# Mutations in a minibinder against a DUF1801 domain-containing protein

The target is a bacterial DUF1801 domain-containing protein.

Target sequence: MAYEQKTKVEELGVREYILGLEPERRRDDALKILEIYEQECPWPAKLWSGGMIGFGEYHYTYKTGHSGNAMRVGFAPRKPKFSIYTWLEEDERADLLARFGKHSTGVGCIYINKLADIDQEVLREMIRAAIRGMEKHYPEEK

Starting minibinder: MEKLKKLLLKVFKKLLKEYGATEEEAKEIIDEMYDDYTIVMGLSEEESEEEVLKNKKKIRKELKEYLKDR

In silico complex, binder last:
């Protein structure tokens, strides 16, 4: 029996979503993070379910027959933190996070309180590394 | 309440409160975990439950770190 896909692209535009965020510092940080991702990613930003801002898309299929689509990289301006969705290969992860700045980790994500707490150049490195890792595991069709 | 959210609350709510999360903060963290499993990782609720149970110790450590600097 087909499994219902949980991840969907929303109708609301990314910038419309960000402009509705409060307080101003969170909105400003979200805009800057968006710019960083847009500069590093070859795909446009799209708003996904749960307030997630995603770039690129891949299709997955599990042994159970469950399938769906998800973003390749992205972020979410959560409360009280930003979630950074950069899946990193184990051999790169420790070095990148050691240089990243103040953060914590969670399920499939990295949390930051604010952009000022982290090194933006390292964020760009993490995004690029995640894109490479995703391409290795889920190559785009030619 | 979804079954996965009930599991996340059952397993992690006490820890979150022990480390200083308010009731509201704990709920928000659980909702975010649910989204991360079902939307970001693309797992079914059943698959997500298996991952939560398999990785309980790691997740507890991560939640401790999450709460430390908020």
């Amino acid at each position: 029996m087909a499994y219902e896909q949980k991840t969907k692209v929303e109708e609301l535009g990314v910038r419309e979503y960000i402009l509705g965020l409060e307080p101003e510092r969170r909105r400003d940080d979200a805009l800057k993070i968006l710019e960083i991702y847009e500069q590093e990613c070859p795909w446009p930003a799209k708003l996904w379910s749960g307030g997630m801002i995603g770039f690129g898309e891949y299709h997955y299929t599990y042994k159970t027959g469950h399938s769906g689509n998800a973003m390749r990289v992205g972020f979410a301006p959560r409360k009280p933190k930003f979630s950074i969705y950069t899946w990193l290969e184990e051999d790169e992860r420790a070095d990148l996070l050691a240089r990243f700045g103040k953060h914590s980790t969670g399920v499939g994500c990295i949390y930051i309180n604010k952009l000022a707490d982290i090194d933006q150049e390292v964020l760009r490195e993490m995004i690029r590394a995640a894109i490479r890792g995703m391409e290795k595991h889920y190559p785009e069709e030619k | 309440m979804e079954k996965l959210k009930k599991l996340l609350l059952k397993v992690f709510k006490k820890l979150l409160k022990e480390y200083g999360a308010t009731e509201e903060e704990a709920k928000e963290i659980i909702d975010e975990m649910y989204d991360d499993y079902t939307i970001v990782m693309g797992l079914s609720e059943e698959e997500s439950e298996e991952e939560v149970l398999k990785n309980k110790k790691k997740i507890r450590k991560e939640l401790k770190e999450y709460l430390k600097d908020r």

Every structure and binding outcome here comes from a model, and none is measured.

## Design 1: E32M+D36P

E32M+D36P is predicted to be a worse binder than the starting design, which remains the parent (the best design so far). In the parent's second helix, E32 lies against target R78, while D36 hydrogen-bonds to target Y85 and touches V107. The mutant cannot be placed reliably. Proline may distort the helix and cannot supply that hydrogen bond, but its effect is not separable from E32M.

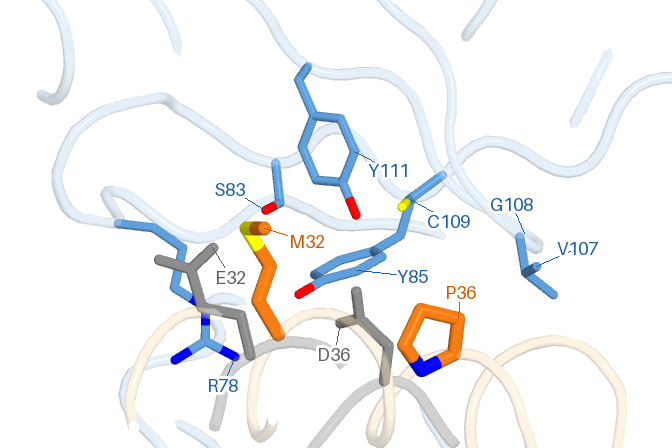
D36P and E32M near target R78, Y85 and V107, with old side chains gray, new ones orange and target residues blue. Throughout, dashed lines are the polar contacts of just the one model drawn; the text goes by what most predictions agree on, which may be fewer bonds.

## Design 2: E62L+E65Q

Predicted affinity following E62L+E65Q turns out lower. In the binder's third helix, E62 rests on target T105 and G106, and E65 only grazes target S104. The new binding mode is uncertain, though leucine may suit this small polar patch less well than glutamate.

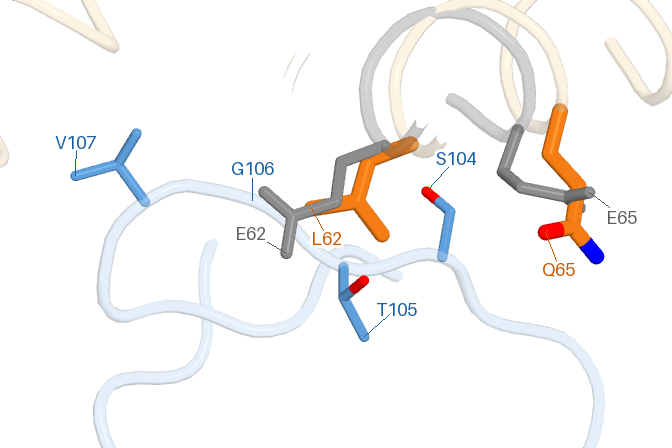
E62L and E65Q laid onto the parent's pose, beside target S104, T105 and G106.

## Design 3: D69N

The model's output for D69N is impaired binding. Binder D69 contacts target K102 and forms a backbone hydrogen bond with target N113. No dependable structure emerges for the mutant, but asparagine keeps the shape and removes the charge, suggesting that an acid is useful beside the lysine.

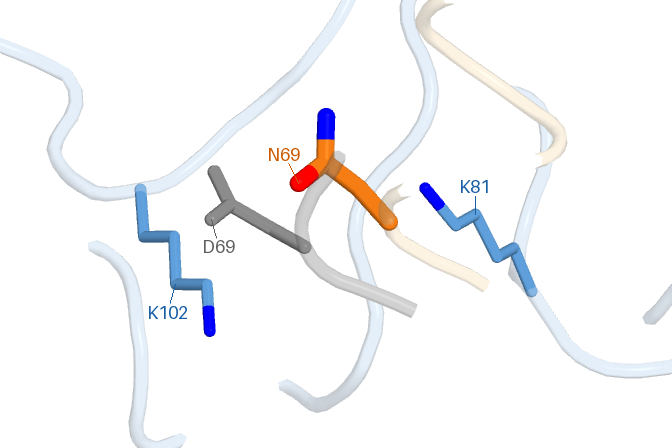
D69N beside target K81 and K102.

## Design 4: I39Y+E62R

I39Y+E62R is modelled as a far worse binder. Binder I39 sits against target T7, S49 and M52, with a backbone hydrogen bond to T7. Tyrosine may be too bulky there, while arginine reverses the charge facing target T105 and G106. With the mutant's position unresolved, either could be responsible.

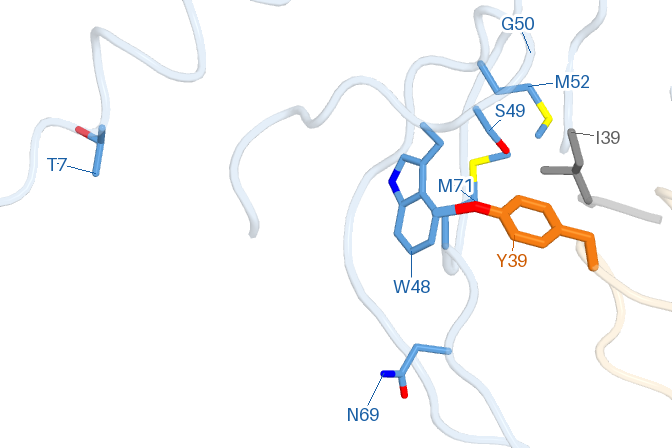
I39Y among target T7, S49 and M52.

## Design 5: E28T+D36E

Computed affinity following E28T+D36E is about unchanged, and the parent stays. Binder position 28 skims target K79 with either side chain. The longer E36 exchanges target Y85 and V107 for contact with C109 and a hydrogen bond to Y111, and binder T38 gains a backbone hydrogen bond to target Q5. Position 36 appears to tolerate another acid.

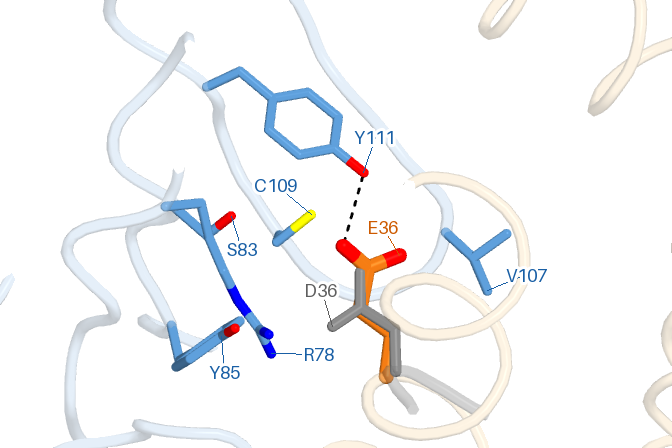
D36E near target Y85, V107, C109 and Y111.

## Design 6: M41P

For M41P the model returns improved binding, making this the new parent. Binder M41 forms a backbone hydrogen bond to target Y62, whereas P41, in a shifted pose, nestles against target Y58, W87 and M134. Binder D36 gains hydrogen bonds to target S83 and Y111 and contact with C109, although binder V40 leaves target Y85. Both the hydrophobic packing and the richer polar network may contribute.

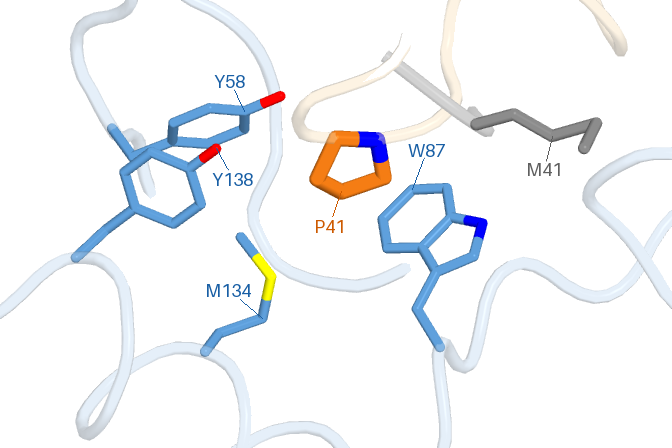
M41P near target Y58, W87 and M134, with the old binder laid onto the new pose.

## Design 7: E32K+D36N

E32K+D36N is expected to bind far worse. The parent's D36 forms a salt bridge with target R78 and hydrogen bonds with S83, Y85 and Y111, and binder E32 also touches R78. The mutant finds no convincing placement. Removing both acids and adding a positive charge beside an arginine is plausibly unfavorable.

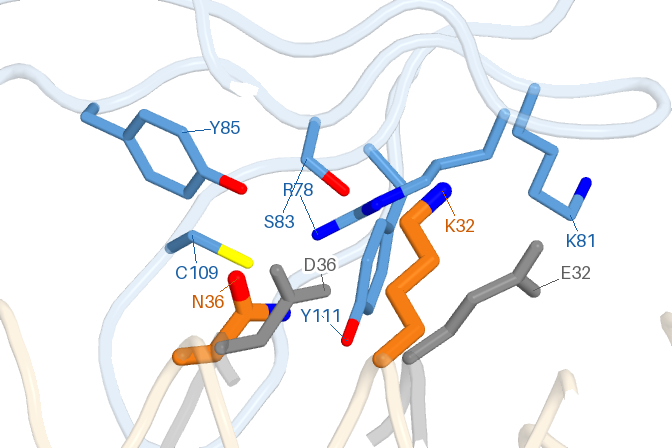
D36N and E32K laid onto the parent's pose, near target R78, S83, Y85 and Y111.

## Design 8: E32F

Predicted affinity after E32F turns out far lower. The mutant's contacts are uncertain, but this single mutation shows that binder position 32 matters in itself. An aromatic ring apparently cannot substitute for a flexible acid against target R78.

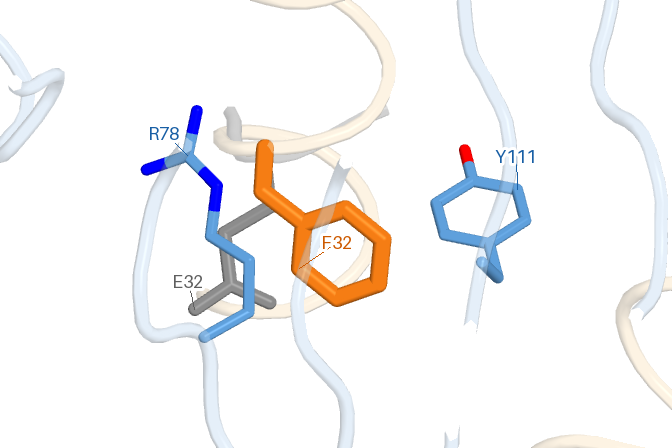
E32F beside target R78 and Y111.

## Design 9: M33R+V40A

The model's output for M33R+V40A is severely impaired binding. In the parent, M33 just reaches target Y111 and V40 lies on target G108. The mutations add a charge and trim a hydrophobic side chain, but no reliable pose results, and these modest contacts do not explain the loss.

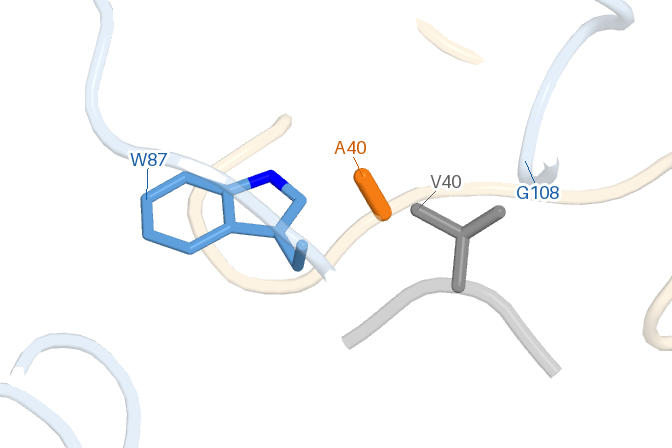
V40A near target W87 and G108.

## Design 10: Y37M+V40A

Y37M+V40A is a better binder by prediction and becomes the parent. Binder M37 keeps the tyrosine's contact with target V107, and A40 touches target W87 as well as G108, while binder G42 loses a backbone hydrogen bond to target Y138. Smaller side chains may let the helix settle closer. Since design 9 shares V40A, the accompanying mutation accounts for the difference between them.

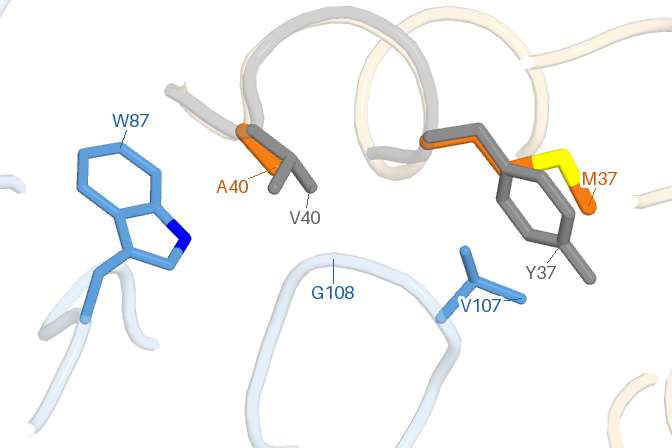
V40A and Y37M against target W87, V107 and G108.

## Design 11: D35E+K68E

Modelled affinity following D35E+K68E is much lower. Binder D35 lies against target M52, while K68 has no lasting target contact. The mutant cannot be positioned with confidence, so the cause could be the longer acid at the interface or an indirect effect of the charge reversal.

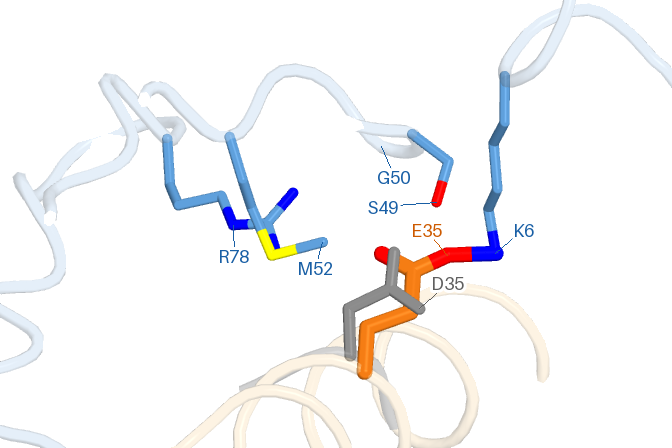
D35E near target G50, M52 and R78.

## Design 12: D35E+P41M

For D35E+P41M the model reports greatly impaired binding. Binder E35 trades target M52 for a salt bridge with R78. Binder M41 leaves the proline's site among target Y58, W87, M134 and Y138, instead touching G108 and making a backbone hydrogen bond to Y58. The pose shifts: despite some gains, binder D36 loses its hydrogen bond to target S83, and I39 loses target M71 and Y85. The new salt bridge may come at the expense of the wider fit.

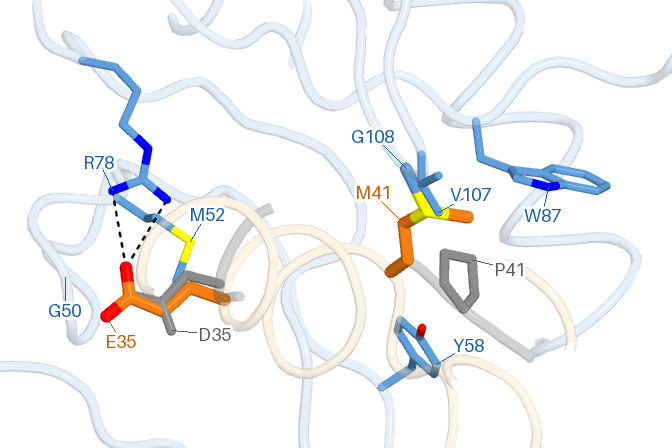
P41M and D35E near target M52, Y58, R78 and G108.

## Design 13: P41M+S48A

P41M+S48A is predicted to bind better and is carried forward. The restored binder M41 rests on target V107 and G108, while binder position 48 has no persistent contact before or after. As the pose shifts, binder D36, I39 and A40 gain packing against target Y85, S49 and M52, respectively, although D35 loses target M52 and D36 loses target S83 and C109. The contrast with design 12 points to D35E as harmful there, though S48A may also help indirectly.

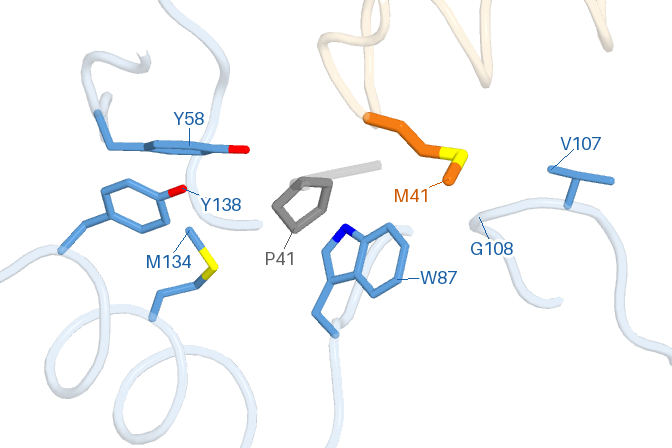
P41M near target Y58, W87, V107 and G108.

## Design 14: I39E+E62N

Computed affinity after I39E+E62N turns out far lower. The parent's I39 packs against target T7, S49 and M52, and its E62 hydrogen-bonds to target T105. No trustworthy complex is obtained. Burying a charge beside M52 is probably costly, and the shorter asparagine may not reach T105.

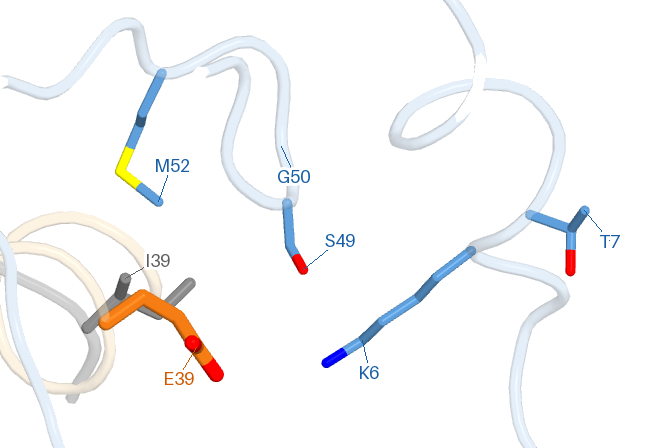
I39E among target T7, S49 and M52.

## Design 15: D36M

The model's output for D36M is strongly impaired binding. Methionine fits against target Y85, V107 and C109, but gives up the aspartate's salt bridge to R78 and hydrogen bond to Y85. Binder D69 also loses a backbone hydrogen bond to target K81. Hydrophobic packing seems a poor replacement for polar interactions here.

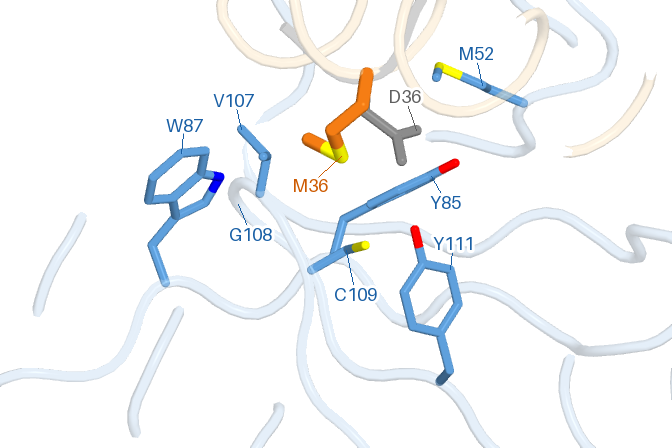
D36M among target Y85, V107 and C109.

## Design 16: M33R+E65N

M33R+E65N is modelled as a better binder and becomes the parent. Binder M33 has no stable contact, whereas R33 lies against target Y111 and hydrogen-bonds to it. Binder position 65 still only brushes target S104. Binder E28 gains packing with target K79, and E32 gains contact with target Y111 and a backbone hydrogen bond to R78. The contacts suggest arginine as the contributor, but it is not isolated, and design 9 indicates that any benefit depends on context.

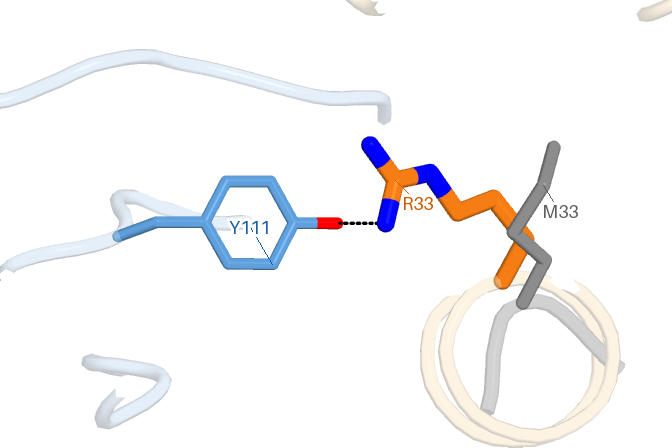
M33R beside target Y111.

## Design 17: D35E+L53K

Predicted affinity following D35E+L53K is far lower. Binder D35 lightly touches target G50, M52 and R78, and E35 again forms a salt bridge with R78. Binder position 53 has no steady contact in either form. Although binder R70 gains target P80, binder E28, E32 and D36 lose packing with target K79, Y111 and C109, respectively. The longer acid may disturb its neighbors by engaging R78.

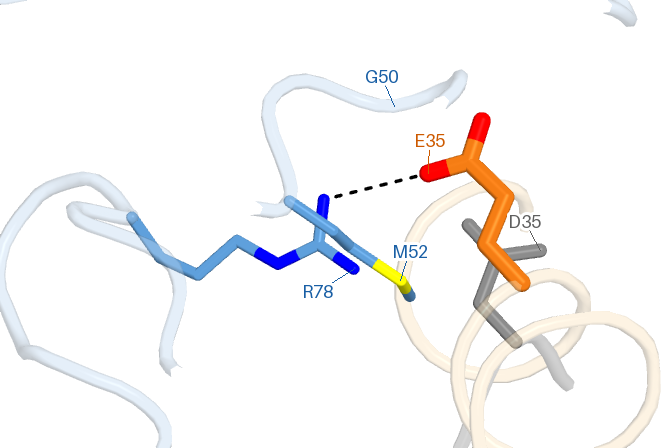
D35E beside target G50, M52 and R78.

## Design 18: D35S+I59A

For D35S+I59A the model gives greatly impaired binding. Binder S35 keeps the aspartate's faint contacts, but A59 no longer reaches target V107 as isoleucine does. Binder E28 and E32 lose the contacts gained in design 16, while Y66 gains target P80. Lost hydrophobic cover, lost charge near target R78, or both may be responsible.

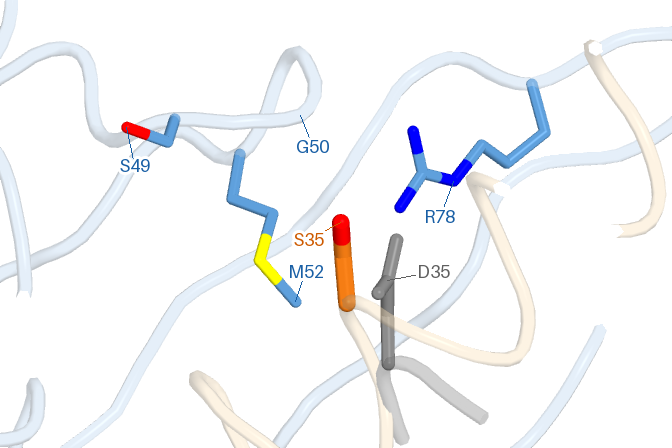
D35S near target S49, G50, M52 and R78.

## The final design and what the target favors

Design 16 is the best overall and is predicted to bind far better than the start. It carries M33R+Y37M+V40A+S48A+E65N, with position 41 back at methionine.

Final sequence: MEKLKKLLLKVFKKLLKEYGATEEEAKEIIDERYDDMTIAMGLSEEEAEEEVLKNKKKIRKELKNYLKDR

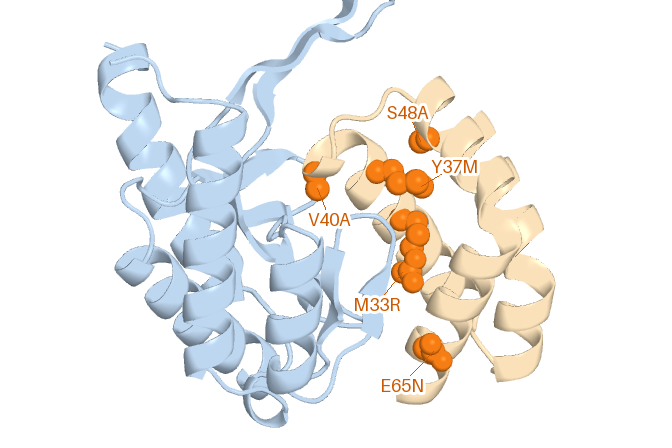
The final complex, with the target pale blue, the binder pale orange and side chains that differ from the start as orange spheres.

The predictions favor an acidic face on the binder's second helix. D36 links target R78, Y85 and Y111, E32 lies against R78, and binder E24 and E28 pair with target K79. In this setting, binder R33 adds a hydrogen bond to target Y111.

Further along, small or medium hydrophobic side chains are favored: binder I39 and A40 around target M52, and binder M37, M41 and I59 around target V107. On the third helix, the predictions favor keeping E62 against target T105 and D69 between target K81 and K102. Binder Y66 also contacts target K81 and Y111, but is never varied.

The predictions argue against removing the acids at binder positions 32, 36 and 69. Less certainly, because these mutations come only in pairs, they disfavor an aromatic or acidic residue at 39, shortening I59, and replacing E62 or D35, even when the replacement offers a new salt bridge.